# Mutations at the interface of a nanobody with a ricin B lectin domain

Target, a ricin B lectin domain-containing protein from Blattodea: MAFYIQSVDNGLYLDVRGENEAAGIDVIVYDFHGKKNQQWRYNNGMIFSKLNNLVIDVDSDNRIVMVEPSETSKQKWYFDDDFTIRNEDGLVLDVQKGSKKAGTQVIAFKKHGEPNQKFRIVPINKVK

Starting binder, a 121-residue nanobody: QVQLQESGGGLVQAGGSLRLSCTTSGFIGGFDYISWFRQAPGEEREFVGAISWSGGYKDYADSVKGRFTISRDNAKNTFYLQMNSLKTEDTAVYYCARFWITRATGLTEVWGQGTQVTVSS

In silico complex, binder last:
Amino acid sequence: MAFYIQSVDNGLYLDVRGENEAAGIDVIVYDFHGKKNQQWRYNNGMIFSKLNNLVIDVDSDNRIVMVEPSETSKQKWYFDDDFTIRNEDGLVLDVQKGSKKAGTQVIAFKKHGEPNQKFRIVPINKVK
Amino acid sequence: QVQLQESGGGLVQAGGSLRLSCTTSGFIGGFDYISWFRQAPGEEREFVGAISWSGGYKDYADSVKGRFTISRDNAKNTFYLQMNSLKTEDTAVYYCARFWITRATGLTEVWGQGTQVTVSS
């Protein structure tokens, strides 16, 4: 089942920049449009984009990027009951600097629990 | 099998209060939360609010913040939507839904049958 991931802080949606299918492309938050680059699925601990079969990973600068699945600790994520999304290294998805602008970078960061680290899971057929 | 049962809908005057209940199966583990949605005639289903299974995190739509409260009964696998200061625009069928994520199945959702809330002027 596919879903959207929405920032609690700013209401923007996790988005593969520019609908770009290439490996290494960064993940941002953006205004809702519902295309495949905002649609996600979760399998075997990995978060797959519906745009392609790439998964959410963390690069050497702690940016959230799309890469081929390899089941590393940086690609294995938990959806915790405090609405944070945490990888096996213990870092969480974070809207950089709590920015509210469309196009803002998503990073992996140490957990502090502020709203810019919290995300709603929105089933595709239930967005309003 | 996870099941949901809503109750508590009815007719209420504007400015009044009503409490909806959602009774469900026990904890599944991991990410697991209860949400309320509503649907007025001719409209799409609208998010109202959510609570994590533990009760540690709650989220509300802007249109109901300060008026509606989601809570849980720790002993009964029951979640409540307390609706205060009701307005005619709150008239809708209210649904509870449960969403959970496991590594094996991904996201799963179950919906209740809905309960009618009618707010008269």

The site lay across strands and adjoining loops of the target. It comprised a hydrophobic surface (M1, F3, Y42, F79, I121, P123), an acidic stretch (D80 to D82) beside F83, and an edge offering backbone hydrogen bonds (N44, G45, W77, Y78). Residues are numbered sequentially along each chain, without an antibody scheme.

All structures and outcomes were computed, not measured, and real binding may differ. Each mutant was compared with the best design up to that point, termed the reference.

## L to F at position 107

The binder was modified by L to F at position 107, in CDR3, and its predicted affinity rose. Both side chains lay against target M1, F3, I121 and P123, so the larger ring may simply have filled this hydrophobic patch better. Binder F31 also gained contact with target D80, and binder I101 with target I121. The mutant became the reference.

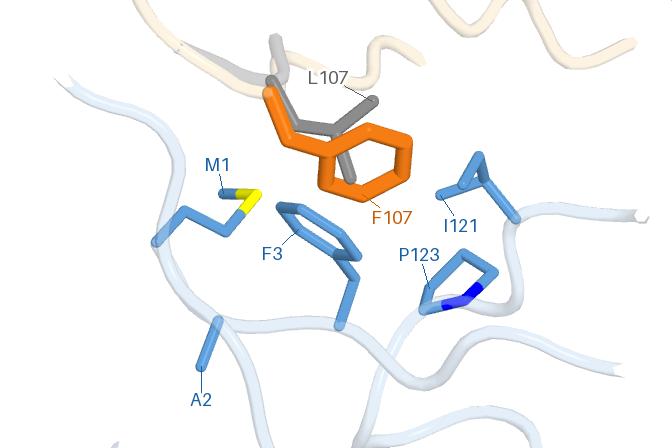
L to F at position 107, with the old side chain gray, the new one orange, and target M1, A2, F3, I121 and P123 blue. Only one of the repeated predictions is pictured each time, with dashes for its possible hydrogen bonds; some don't hold up in repeat predictions, and the text doesn't count them.

## F to Y at position 31 and R to A at position 103

The mutant carrying F to Y at position 31 (CDR1) and R to A at position 103 (CDR3) lost predicted affinity. Y31 added a hydrogen bond to the target's I121 backbone but left D80. A103 made a backbone hydrogen bond with target N44, while giving up arginine's packing against G45 and Y78 and its salt bridge with E88. These losses may have outweighed the new bonds.

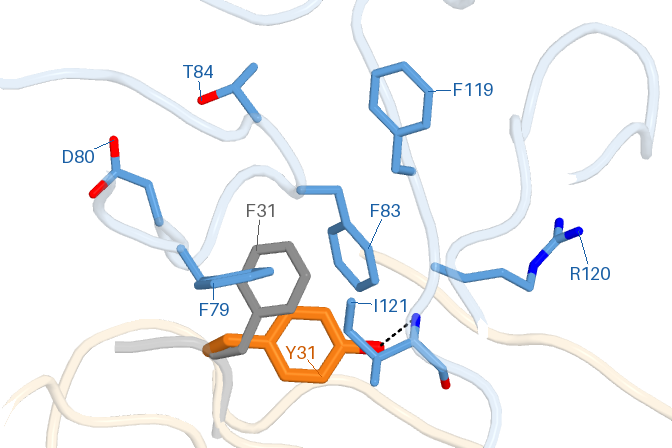
F to Y at position 31, near target F79, D80, F83 and I121.

## I to L at position 101 and F to R at position 107

For I to L at position 101 with F to R at position 107, both in CDR3, the prediction was a large loss of affinity. The mutant could not be placed reliably on the target. Both original residues had covered the hydrophobic surface, making the charged arginine the likelier cause, although it was not tested alone.

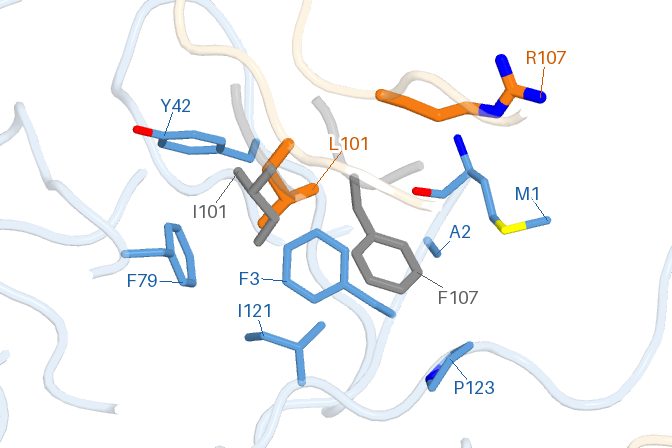
I to L at position 101 and F to R at position 107, with target F3, Y42, F79 and I121.

## I to F at position 101

Relative to the reference, I to F at position 101 left the modelled hold on the target about the same. The ring kept isoleucine's contacts with target Y42, F79 and I121 and also reached F3. Binder F31, however, lost its backbone hydrogen bond with target F79, possibly cancelling the gain. The mutation was not kept.

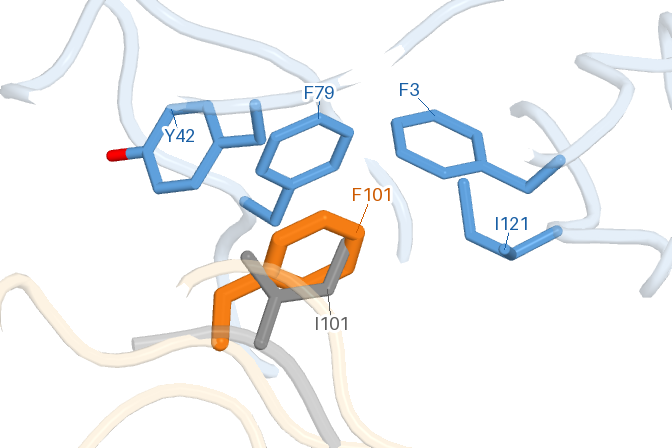
I to F at position 101, among target F3, Y42, F79 and I121.

## I to M at position 101 and R to W at position 103

When the binder received I to M at position 101 and R to W at position 103, its predicted affinity held steady. M101 added contact with target F3. W103 hydrogen-bonded to target Y42 and the N44 backbone and removed a positive charge near K76, but forfeited the E88 salt bridge. Binder F31 again lost its bond to target F79. Gains and losses apparently balanced, and the reference stood.

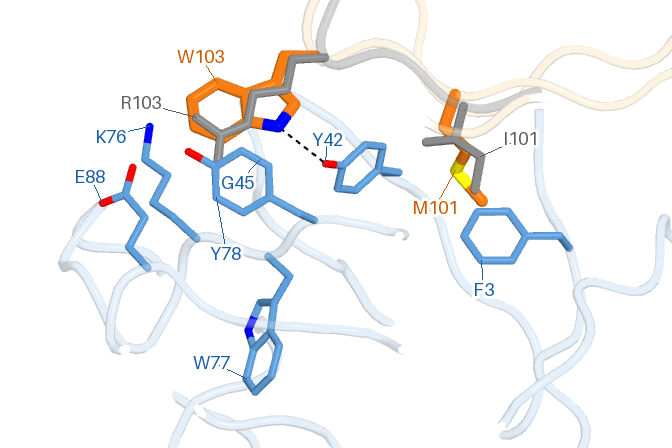
I to M at position 101 and R to W at position 103, with target F3, Y42, K76, Y78 and E88.

## I to M at position 101

The mutant with only I to M at position 101 roughly retained its computed affinity and was not adopted. Methionine stayed on target Y42 and F79 and exchanged I121 for F3, seemingly an even trade of hydrophobic contacts.

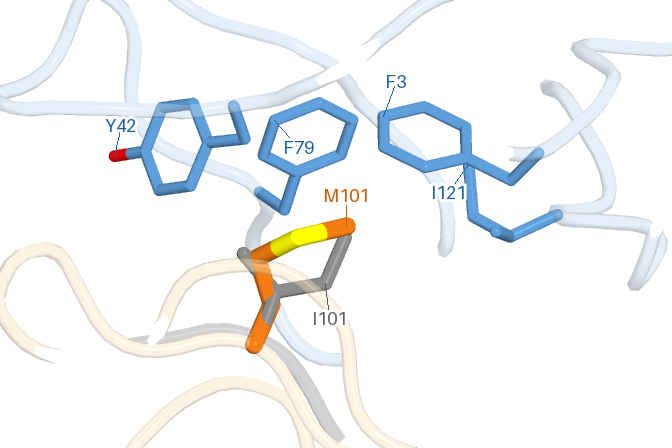
I to M at position 101, beside target F3, Y42, F79 and I121.

## F to L at position 27 and F to D at position 99

For F to L at position 27 (CDR1) with F to D at position 99 (CDR3), the predicted outcome was a steep drop in affinity, and no dependable binding arrangement emerged. Binder F27 had made no consistent contact, whereas F99 had rested on target P123. A carboxylate beside that nonpolar ring was plausibly the greater problem.

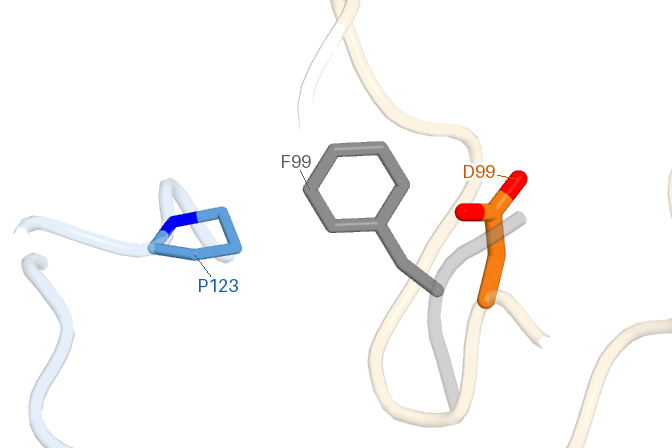
F to D at position 99, next to target P123.

## Y to R at position 33 and K to T at position 58

Compared with the reference, the mutant with Y to R at position 33 (CDR1) and K to T at position 58 (CDR2) had a firmer predicted hold. R33 preserved tyrosine's contact with target F83 and added a salt bridge with D81 and hydrogen bonds to the D80 and D81 backbones. K58 had lacked a stable contact, and T58 only grazed target F83. A cation suits this acidic stretch, though the mutations were not separated. Both were carried forward.

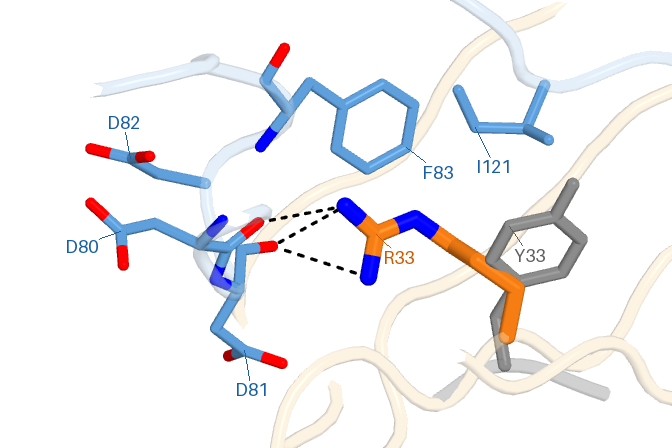
Y to R at position 33, with target D80, D81, D82 and F83.

## F to N at position 31 and F to L at position 99

The binder was altered by F to N at position 31 and F to L at position 99, and its expected affinity increased. N31 left target I121 but stayed against F79 and hydrogen-bonded to its backbone, as an amide readily can. L99 maintained contact with target P123. Binder R33 traded its polar bonds with target D80 and D81 for one to the F119 backbone, suggesting that its salt bridge was dispensable. Both mutations entered the reference.

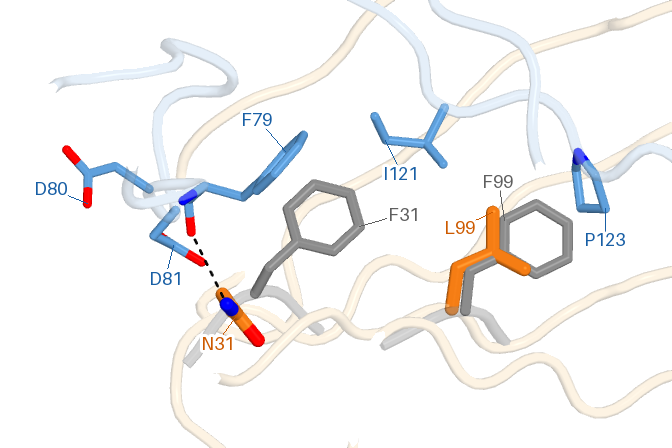
F to N at position 31 and F to L at position 99, with target F79, I121 and P123.

## I to L at position 101 and R to H at position 103

The mutant combining I to L at position 101 with R to H at position 103 gained predicted affinity. Like isoleucine in the reference, L101 touched target F3, Y42, F79 and I121. H103 lost the salt bridge with target E88 but hydrogen-bonded to Y42 and the backbones of N44 and W77. A compact, mostly neutral ring may suit this edge, where arginine had sat near the like charge of target K76. Both mutations were retained.

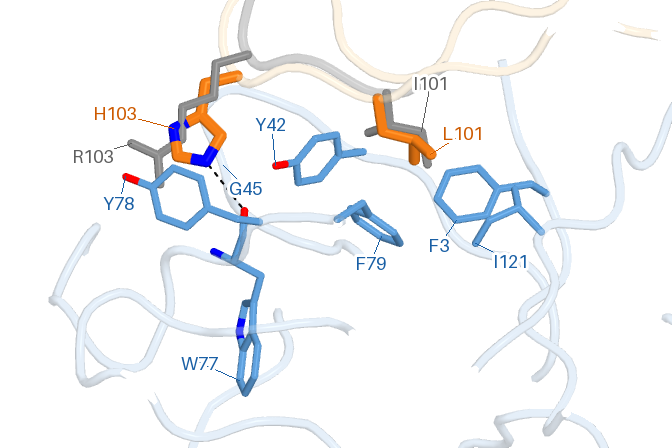
I to L at position 101 and R to H at position 103, with target F3, Y42, W77, Y78 and F79.

## L to W at position 99 and F to I at position 107

For L to W at position 99 with F to I at position 107, the prediction was much weaker binding. W99 kept target I121 but lost P123, while I107 lost both and touched only M1 and F3. Binder L101 also left target I121. Poorer coverage of the hydrophobic surface probably contributed.

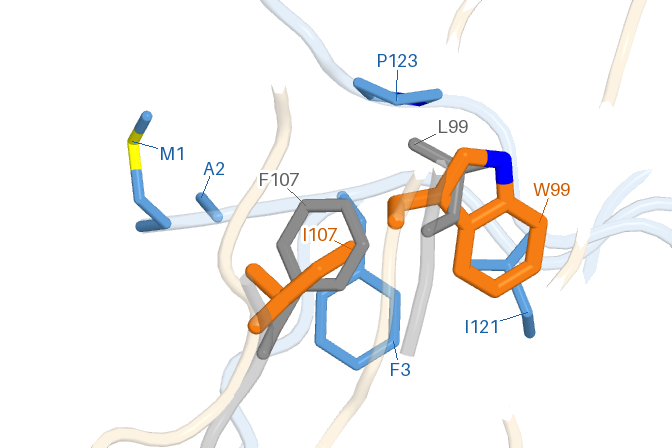
L to W at position 99 and F to I at position 107, with target M1, F3, I121 and P123.

## N to H at position 31 and L to D at position 101

Judged against the reference, N to H at position 31 with L to D at position 101 loosened the modelled hold. H31 lost the bond to target F79 and merely brushed D81. D101 kept none of leucine's contacts, consistent with a charge being unwelcome on a nonpolar surface. Binder W100 met target F3 and Y42 instead, and binder H103 lost its bonds to target Y42 and N44.

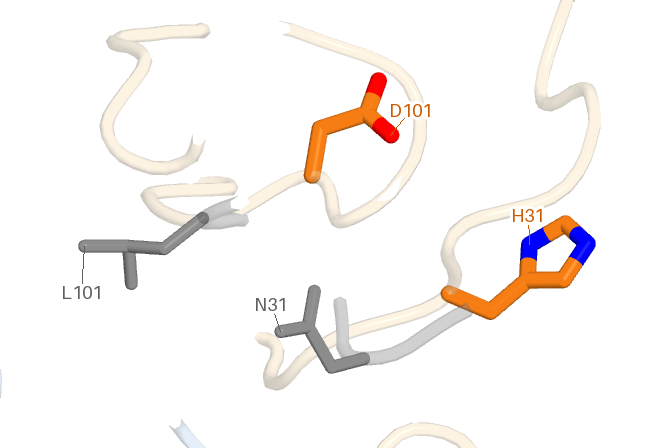
N to H at position 31 and L to D at position 101, with the old binder superimposed on the new pose.

## F to W at position 107

With F to W at position 107 as the sole mutation, predicted affinity fell sharply. Tryptophan touched the same target residues as phenylalanine (M1, F3, I121, P123), although binder L99 lost target I121. The indole may have been too bulky, but the contacts did not explain so large a loss.

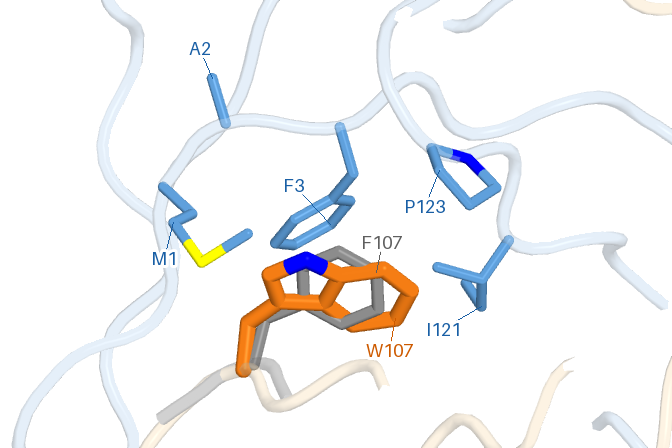
F to W at position 107, against target M1, F3, I121 and P123.

## R to L at position 33 and L to I at position 101

The mutant bearing R to L at position 33 and L to I at position 101 lost much of its computed affinity. L33 still touched target F83 but lacked arginine's hydrogen bond to the F119 backbone. I101 kept target Y42 and F79 but lost F3 and I121, and binder S54 no longer bonded to target D81. Polar and hydrophobic losses may both have mattered.

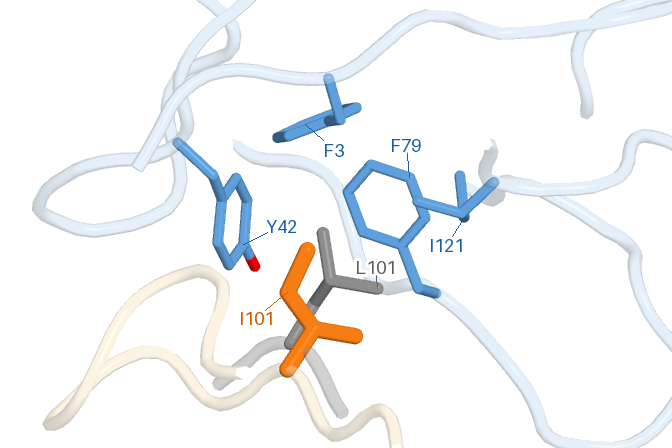
L to I at position 101, near target F3, Y42, F79 and I121.

## N to F at position 31 and H to F at position 103

For N to F at position 31 with H to F at position 103, the predicted result was lower affinity. F31 lay against target F79 and I121, and F103 preserved histidine's packing. The hydrogen bonds to target Y42 and the W77 and F79 backbones disappeared, however, suggesting that nonpolar contact could not replace them.

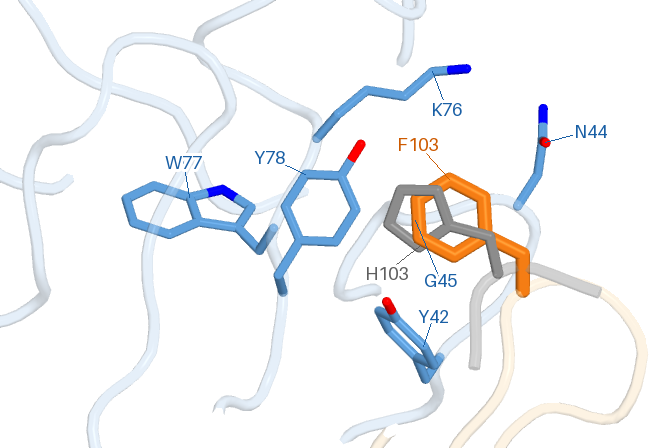
H to F at position 103, with target Y42, N44, G45, W77 and Y78.

## R to W at position 33 and L to Y at position 101

Against the reference, R to W at position 33 with L to Y at position 101 gave a far looser predicted hold. W33 retained target F83 without the F119 bond, and Y101 lost target F3 and I121. Binder S54 and H103 also lost their bonds to target D81 and Y42, respectively, perhaps because the bulky rings disturbed the fit.

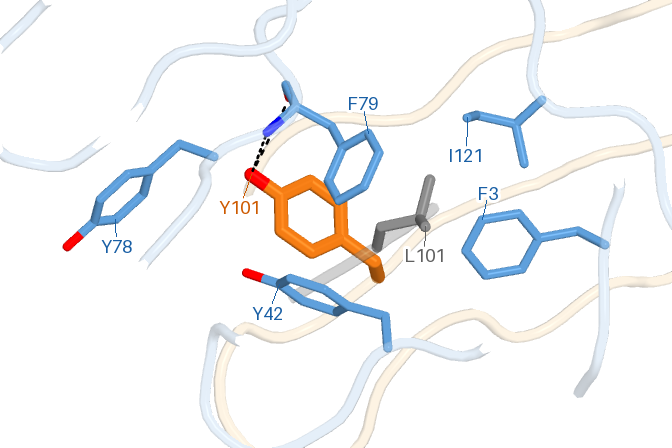
L to Y at position 101, among target F3, Y42, Y78, F79 and I121.

## The resulting design and the target's preferences

Best design overall: QVQLQESGGGLVQAGGSLRLSCTTSGFIGGNDRISWFRQAPGEEREFVGAISWSGGYTDYADSVKGRFTISRDNAKNTFYLQMNSLKTEDTAVYYCARLWLTHATGFTEVWGQGTQVTVSS

This design differed from the start by N31, R33, T58, L99, L101, H103 and F107. It was predicted to bind far better, through a confidently modelled interface.

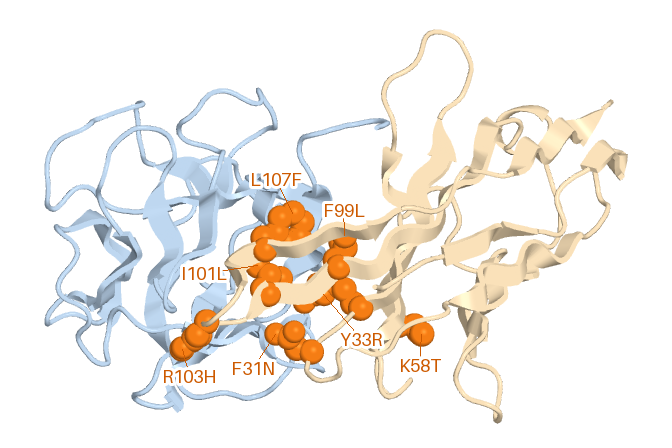
The whole final complex, with the target pale blue, the binder pale orange, and side chains differing from the start as orange spheres.

The predictions favored well-fitted nonpolar CDR3 side chains over target F3, Y42, F79, I121 and P123: leucine at binder positions 99 and 101, and phenylalanine at 107. Position 101 was fairly tolerant, with isoleucine, methionine and phenylalanine performing alike. Position 107 was selective, as single mutations placed phenylalanine above both leucine and tryptophan.

Around this core, the predictions favored side chains able to hydrogen-bond to the target backbone: binder N31 to F79, R33 to F119, and H103 to W77. Each arrived with a second mutation, so their individual contributions remained inferred. Binder S54, D59 and E44 added polar links to target D81, R120 and K126, respectively.

The disfavored mutants included those with a charge at binder position 99, 101 or 107, tryptophan at 99 or 107, or nonpolar replacements for the hydrogen-bonding side chains at 31, 33 and 103. Most of this evidence came from paired mutations.